# Fitting a nanobody to a Methanosarcina protein

The target was a DUF5348 domain-containing protein from Methanosarcina. Its binding site spanned several strands and their neighbouring loops, mixing hydrophobic side chains, polar groups and exposed backbone. Every structure and outcome here was computed, not measured.

Target sequence: MKRKFQSGNDYLVLYDCGTAFLRYGNSSPVKCDYYECGDFITIRLGGDTMQMRIEEGGISSFTGDRWEEIYPFDIAA

Starting nanobody: QVQLVESGGGLVQAGGSLRLSCAASGSTSGILAMGWYRQAPGKQRELVATIFFDGSIAYADSVKGRFTISRDNAKNTVYLQMNSLKPEDTAVYYCRHTVAEGYRAVEYWGQGTQVTVSS

Folding the sequences together gives this model.
């Protein structure tokens, strides 16, 4: 199972195996590890970790930027 | 390719302040994180502060309330304002950028700048 979160052209895709793909700006997507604990998703970016808060219908950063959850088969139209 | 140049280090008395700067040159698209690490003699390199692409910030517990990370995206520059310095803050401070290249998060490191805090 996978979940996708999107804000404009930026996205985060999470797979059950603990793998994520993050696309920000005009760069290629990057493969990274993630884990979920409580209300947070923690993403490893090289030697750093960042957290995003799980909300109904999406996720947000601590700065308040929202990424809406996209259900893959519903967004194909 | 990204090249990082730190500046602002030096010798300061305990309680003093320093401001570190790190300027990036070269291909600077796709920056995911900018941060500062430090390494004291005989110790492992440790995180000081990181600012992520979305503006979120992480600090080491030992520097919270004393150090402030900030950035100027127009100049591709990250800053570390260090206040209330202690002798325990003595280390070489390294700038690091994490950049999206291909399907990988790639780390670039500066050469380091010495910070020495005397009592």
């Amino acid at each position: 199972m996978k979940r996708k979160f999107q804000s404009g052209n930026d996205y985060l895709v999470l797979y059950d195996c603990g793998t994520a793909f993050l696309r920000y700006g005009n760069s290629s997507p990057v493969k990274c590890d993630y884990y979920e604990c409580g209300d947070f998703i923690t993403i490893r970016l090289g030697g750093d970790t960042m957290q995003m808060r799980i909300e109904e219908g999406g996720i947000s950063s601590f700065t308040g930027d929202r990424w809406e959850e996209i259900y893959p088969f519903d967004i194909a139209a | 390719q990204v090249q990082l140049v730190e500046s602002g280090g030096g010798l300061v008395q305990a309680g003093g302040s320093l401001r570190l700067s790190c300027a990036a040159s070269g291909s600077t698209s796709g920056i995911l994180a900018m941060g500062w690490y430090r390494q004291a003699p005989g110790k492992q390199r440790e995180l000081v502060a990181t600012i992520f692409f979305d503006g979120s910030i992480a600090y080491a517990d030992s520097v919270k309330g004393r150090f402030t990370i900030s950035r100027d995206n127009a100049k591709n520059t990250v800053y570390l304002q260090m206040n209330s310095l202690k002798p325990e803050d003595t280390a070489v401070y390294y700038c690091r950028h994490t950049v999206a290249e291909g399907y990988r998060a790639v780390e670039y490191w500066g050469q380091g700048t010495q910070v020495t805090v005397s009592s």

Residues are numbered sequentially along each chain, without an antibody numbering scheme. Substitutions always belong to the binder, and target residues are labelled as such. Each candidate was built on and compared with the reference, the best design so far, initially the starting nanobody.

## Candidate 1: F52I, A100L, Y103F

F52 in CDR2 lay against target L45, D48, T49 and M50. In CDR3, A100 grazed the target, while Y103 touched target P29 and hydrogen-bonded to K31, backbone to backbone. Under this variant, interaction was predicted to be strongly disfavoured. No reliable pose emerged, leaving the cause unclear.

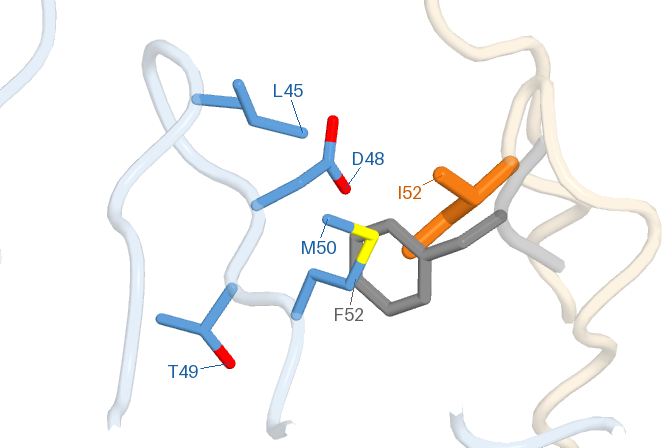
F52I beside target L45, D48, T49 and M50, with the old side chain gray, the new one orange and target residues blue. Only one of the repeated predictions is pictured each time, with dashes for its possible hydrogen bonds; the text follows the consensus of the predictions, so the two can differ.

## Candidate 2: F53R, G102D, Y103L

F53 in CDR2 rested on target L22, Y24, M50 and W67, G102 brushed target S28, and Y103 covered target P29. Predicted affinity sank below the reference. The pose was uncertain, but arginine plausibly suited that hydrophobic patch poorly.

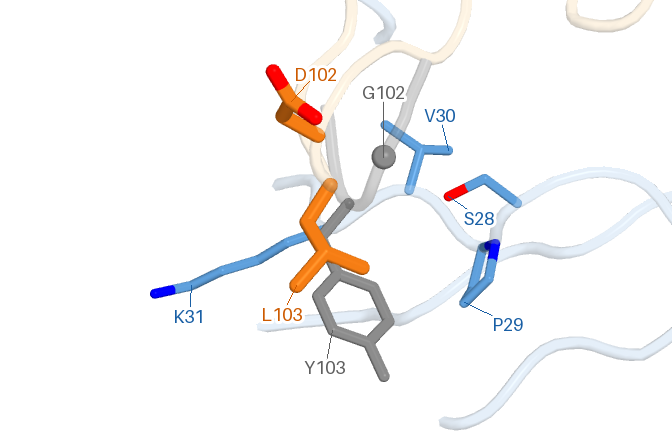
Y103L and G102D near target S28, P29, V30 and K31.

## Candidate 3: L32I, Y103S

L32 in CDR1 touched target Y24 and L45, and Y103 lay on target P29. With these substitutions, the modelled binder appeared to bind less tightly. No dependable pose was available to separate their effects.

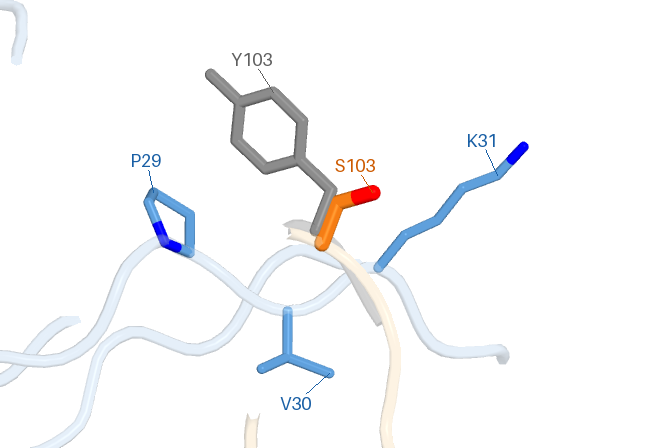
Y103S near target P29, V30 and K31.

## Candidate 4: S29D, D54T, S56F

S29 in CDR1 had no steady partner. In CDR2, D54 contacted target S61 and T63, while S56 skimmed target M50 and T63. Interaction was predicted to be favoured, and this became the reference.

F56 settled against target M50, Q51 and F62. T54 touched target M50, M52 and S61 and made a backbone hydrogen bond with F62, while D29 made only glancing contact. Covering more hydrophobic surface probably helped, though no substitution was isolated.

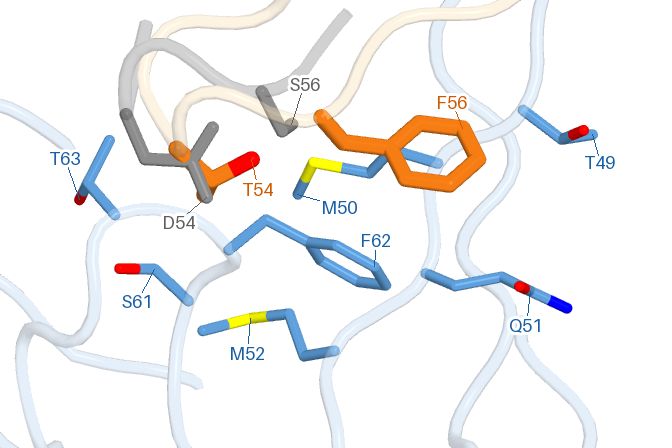
D54T and S56F near target M50, Q51, M52, S61 and F62.

## Candidate 5: T54N, F56M

T54 and F56 shared the target surface around M50 and F62. Predicted affinity stayed about level, and the reference was kept. The binder's M56 retained the ring's partners, suggesting that another sizeable hydrophobic group could serve. N54 added hydrogen bonds to the backbone of target Q51 and T63 without evident net benefit.

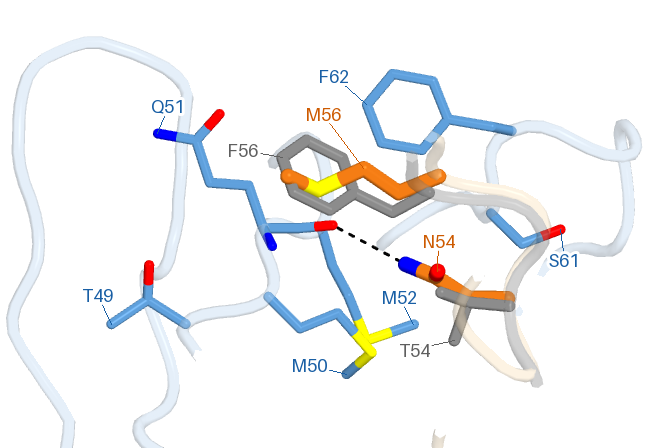
T54N and F56M near target M50, Q51, S61 and F62.

## Candidate 6: L32Y, A58N

L32 touched target Y24 and L45, while A58 in CDR2 had no lasting contact. The modelled binder appeared to bind more tightly, and both substitutions were carried forward.

Y32 extended its reach to target L22, R23, S27 and V30 and hydrogen-bonded to the backbone of target L22, Y24 and S28. N58 only grazed target T49. Tyrosine, pairing a broad ring with a hydroxyl, was the likelier contributor.

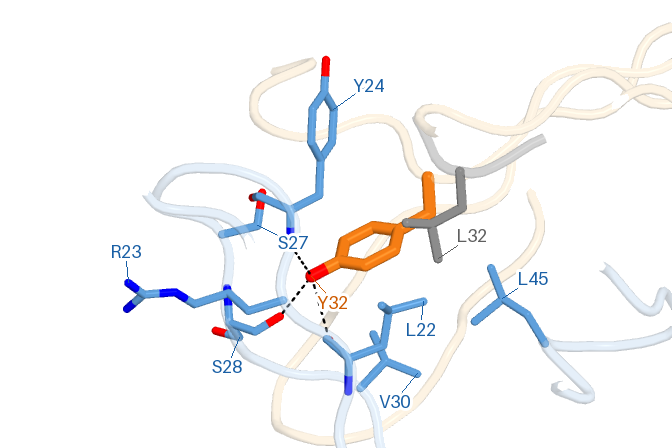
L32Y among target L22, R23, Y24, S27, S28, V30 and L45.

## Candidate 7: F52W, F56Y

F52 covered target L45 and D48 through M50, and F56 covered target M50, Q51 and F62. Interaction was predicted to be essentially unaffected, so the reference stood. Both new rings kept those partners. W52 added a hydrogen bond to target T49's backbone, while the binder's T50 lost target D48. Both positions seemed to tolerate larger aromatics.

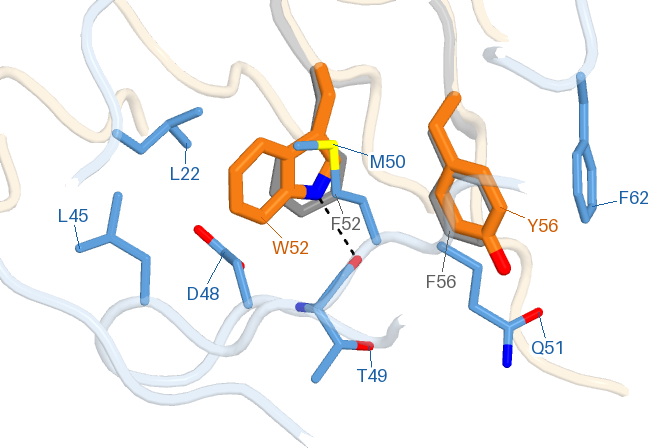
F52W and F56Y near target L45, D48, T49, M50, Q51 and F62.

## Candidate 8: D29E, Y32R

D29 brushed target S27, while Y32 was nestled among target L22, Y24, V30 and L45. Predicted affinity fell far below the reference. E29 hydrogen-bonded to target N26, and R32 to target Y24 and S27, but most of tyrosine's packing vanished. New polar bonds probably could not replace the ring.

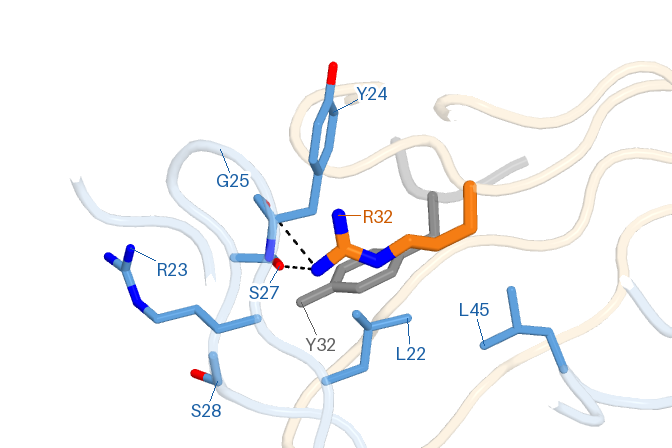
Y32R among target L22, R23, Y24, S27, S28 and L45.

## Candidate 9: D29Y, F53I

D29 skimmed target S27, and F53 now lay against target D10, L22, Y24 and W67. The modelled binder appeared to bind far less tightly. Y29 engaged target N26, but I53 kept only target Y24. A short, branched side chain probably could not span this patch.

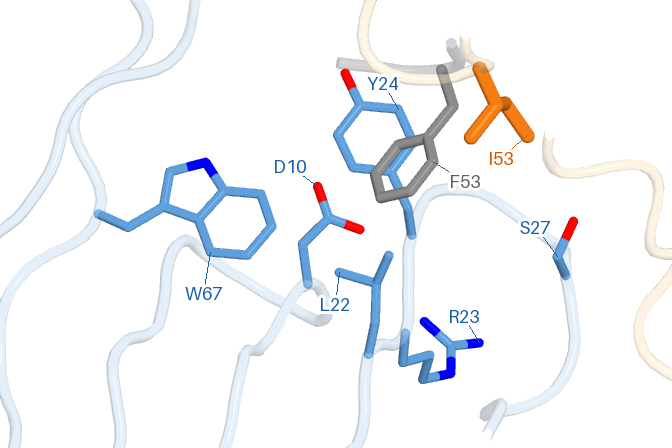
F53I near target D10, L22, Y24 and W67.

## Candidate 10: I31V, Y32T, F53A

I31 in CDR1 grazed target Y24, which Y32 and F53 both leaned on. Interaction was predicted to be strongly disfavoured. No trustworthy pose formed, though removing both rings plausibly stripped away much of the packing.

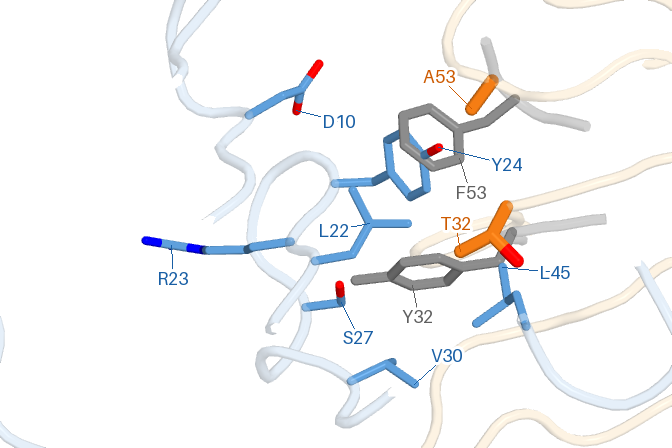
Y32T and F53A near target D10, L22, Y24, V30 and L45.

## Candidate 11: F56S, Y103L

F56 covered target M50, Q51 and F62, while Y103 touched target F21, P29 and K31. Predicted affinity dropped below the reference. S56 made only faint contacts, whereas L103 lost target F21 but kept P29 and the K31 backbone bond. Lost coverage at position 56 seemed the likelier cost.

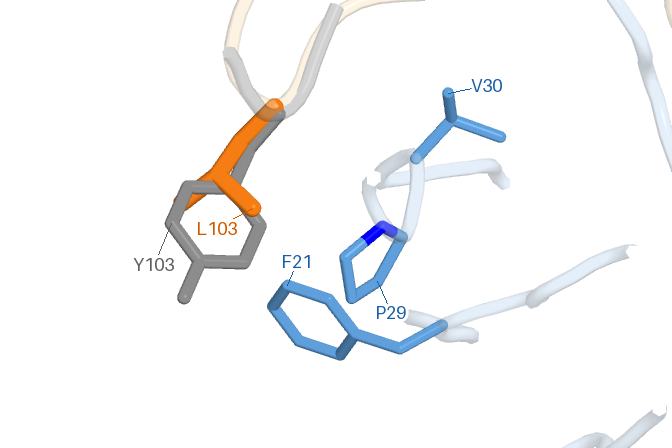
Y103L near target F21, P29 and V30.

## Candidate 12: G55D, T98I

G55 in CDR2 brushed target T63, and T98 in CDR3 had no steady partner. The modelled binder appeared to bind more tightly, becoming the reference.

I98 packed against target L45, and the binder's N58 gained a hydrogen bond to target T49's backbone. D55 remained peripheral. Placing a hydrophobic side chain beside leucine offered a plausible explanation, though the substitutions were not separated.

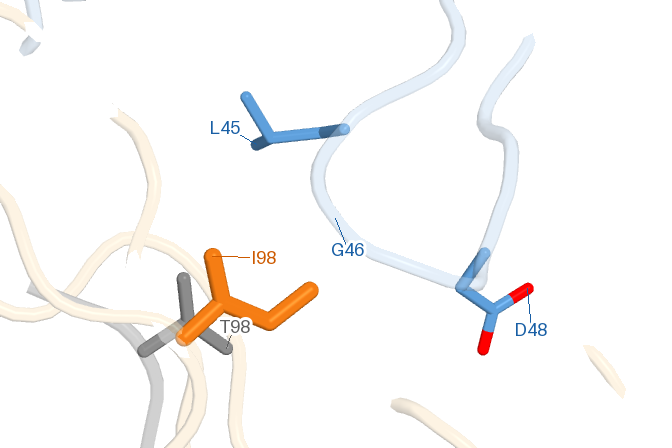
T98I near target L45, G46 and D48.

## Candidate 13: Y32L, F56S, R104E

Y32 gripped the target around L22 and Y24, F56 covered target M50, Q51 and F62, and R104 in CDR3 grazed target V30. Interaction was predicted to be disfavoured. L32 touched only target Y24 and L45, without tyrosine's hydrogen bonds, while S56 and E104 hardly engaged. The result probably reflected giving back earlier gains.

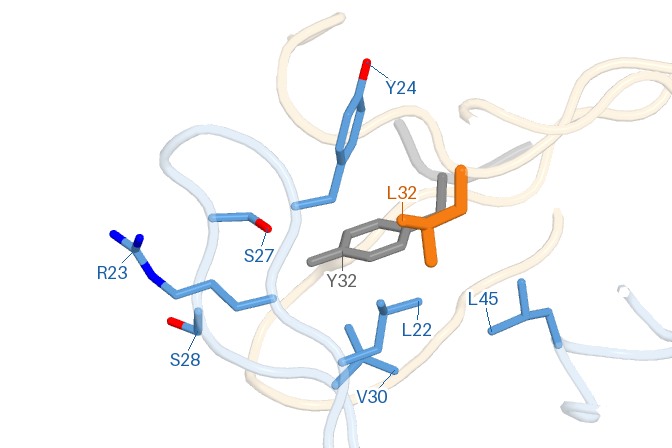
Y32L among target L22, R23, Y24, S27, S28, V30 and L45.

## Candidate 14: F52L, F56S, Y103L

These rings rested on the target around L45, F62 and P29, respectively. Predicted affinity sank far below the reference. L52 lost target L45 and T49, S56 barely reached the surface, and L103 kept its contacts. The binder's T50 also released target D48. The drop exceeded candidate 11's, hinting that F52L added harm, although the references differed.

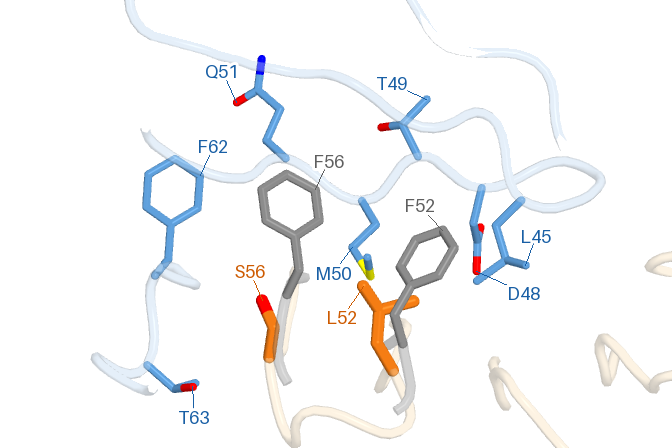
F52L and F56S near target L45, D48, T49, M50, Q51 and F62.

## Candidate 15: D55K, I98L

D55 skimmed target T63, and I98 touched target L45. The modelled binder appeared to bind much less tightly. Yet K55 formed a salt bridge with target D65, and L98 touched target L45 and G46. The binder's N58 and E107 lost hydrogen bonds to target T49 and G47, but the contacts did not clearly explain so large a drop.

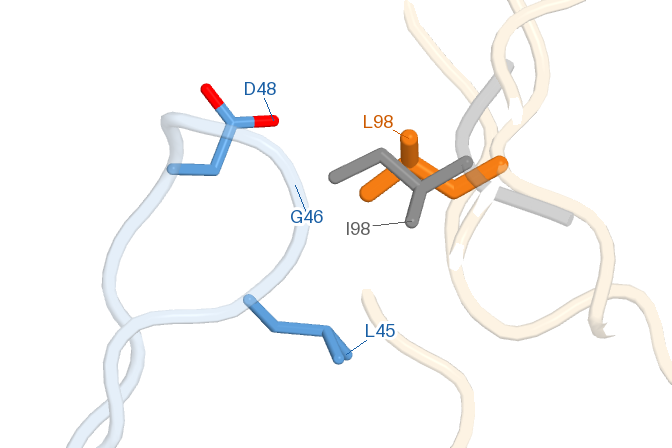
I98L near target L45, G46 and D48.

## Candidate 16: Y32L, T54P, N58A

Y32 bonded to the target backbone around Y24, T54 touched target M50, and N58 hydrogen-bonded to target D48 and T49. Interaction was predicted to be strongly disfavoured, with no reliable pose. Leucine and alanine lack hydrogen-bonding side chains, and proline may have distorted CDR2.

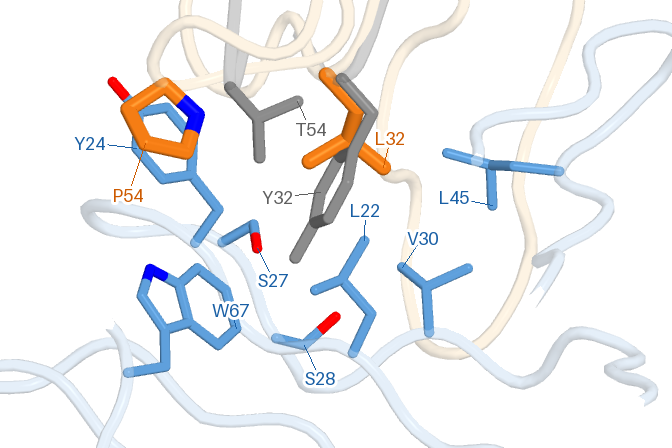
Y32L and T54P near target L22, Y24, S28, L45 and W67.

## Candidate 17: F52L, N58R

F52 and N58 both engaged target D48 and T49, with F52 also covering target L45 and M50. Predicted affinity fell far below the reference. L52 again lost target L45 and T49, while R58 bonded to target T49 but released D48. Thinner packing across this strand may have been responsible.

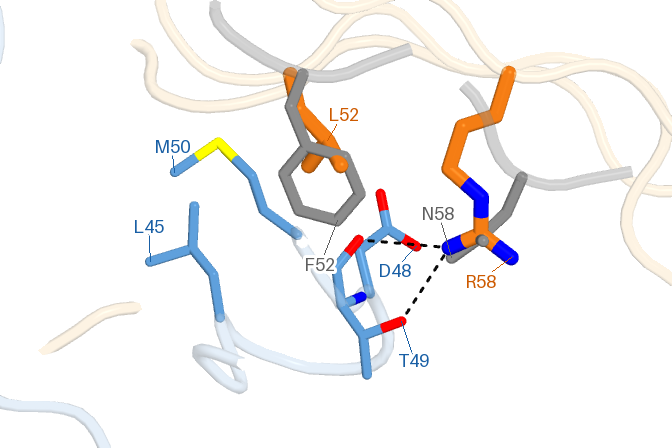
F52L and N58R near target L45, D48, T49 and M50.

## Candidate 18: N58R, A105M

N58 bonded to target D48 and T49, while A105 in CDR3 grazed target V30, L45 and G46. The modelled binder appeared to bind far less tightly. R58 formed a salt bridge with target D48, and M105 packed on target V30 and L45. These seemingly attractive contacts left the loss unexplained.

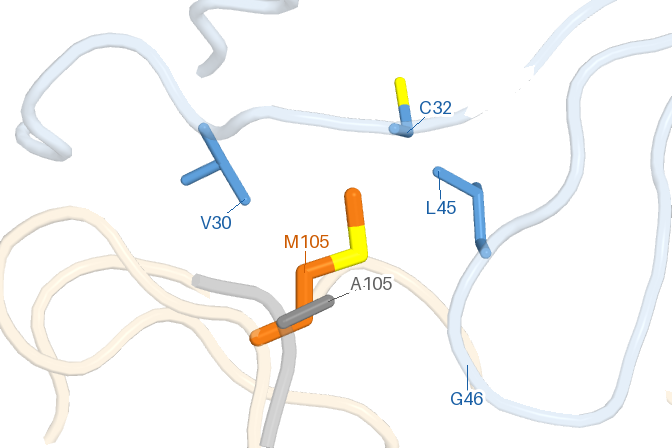
A105M near target V30, C32, L45 and G46.

## What this target wants

Candidate 12 was the best design, with a confidently modelled interface and predicted binding far better than the start. It carried S29D, L32Y, D54T, G55D, S56F, A58N and T98I.

Final sequence: QVQLVESGGGLVQAGGSLRLSCAASGSTDGIYAMGWYRQAPGKQRELVATIFFTDFINYADSVKGRFTISRDNAKNTVYLQMNSLKPEDTAVYYCRHIVAEGYRAVEYWGQGTQVTVSS

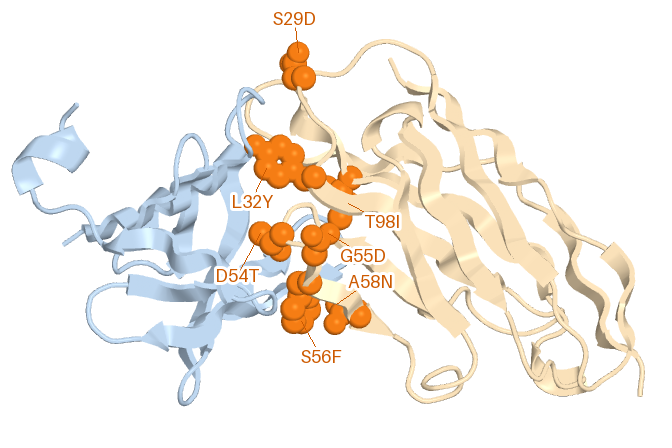
The final complex, with the target pale blue, the binder pale orange and side chains that differ from the start as orange spheres.

The predictions favour broad hydrophobic coverage, supported by hydrogen bonds to the target's backbone. On the binder, that means tyrosine at 32 and phenylalanine at 53 around target L22 and Y24, phenylalanine or tryptophan at 52 over target L45 and M50, and an aromatic or methionine at 56 beside target F62. The best design also placed I98 against target L45 and Y103 on target P29. Its T50, N58 and R96 supplied polar partners for target D48, with R96 forming a salt bridge.

The predictions argue against replacing the rings at 32, 52 or 53 with aliphatic or charged side chains, shrinking 56 to serine, or putting proline at 54. Candidates with new salt bridges from K55 or R58 also fared poorly. Because substitutions always came in groups, these preferences remain inferences.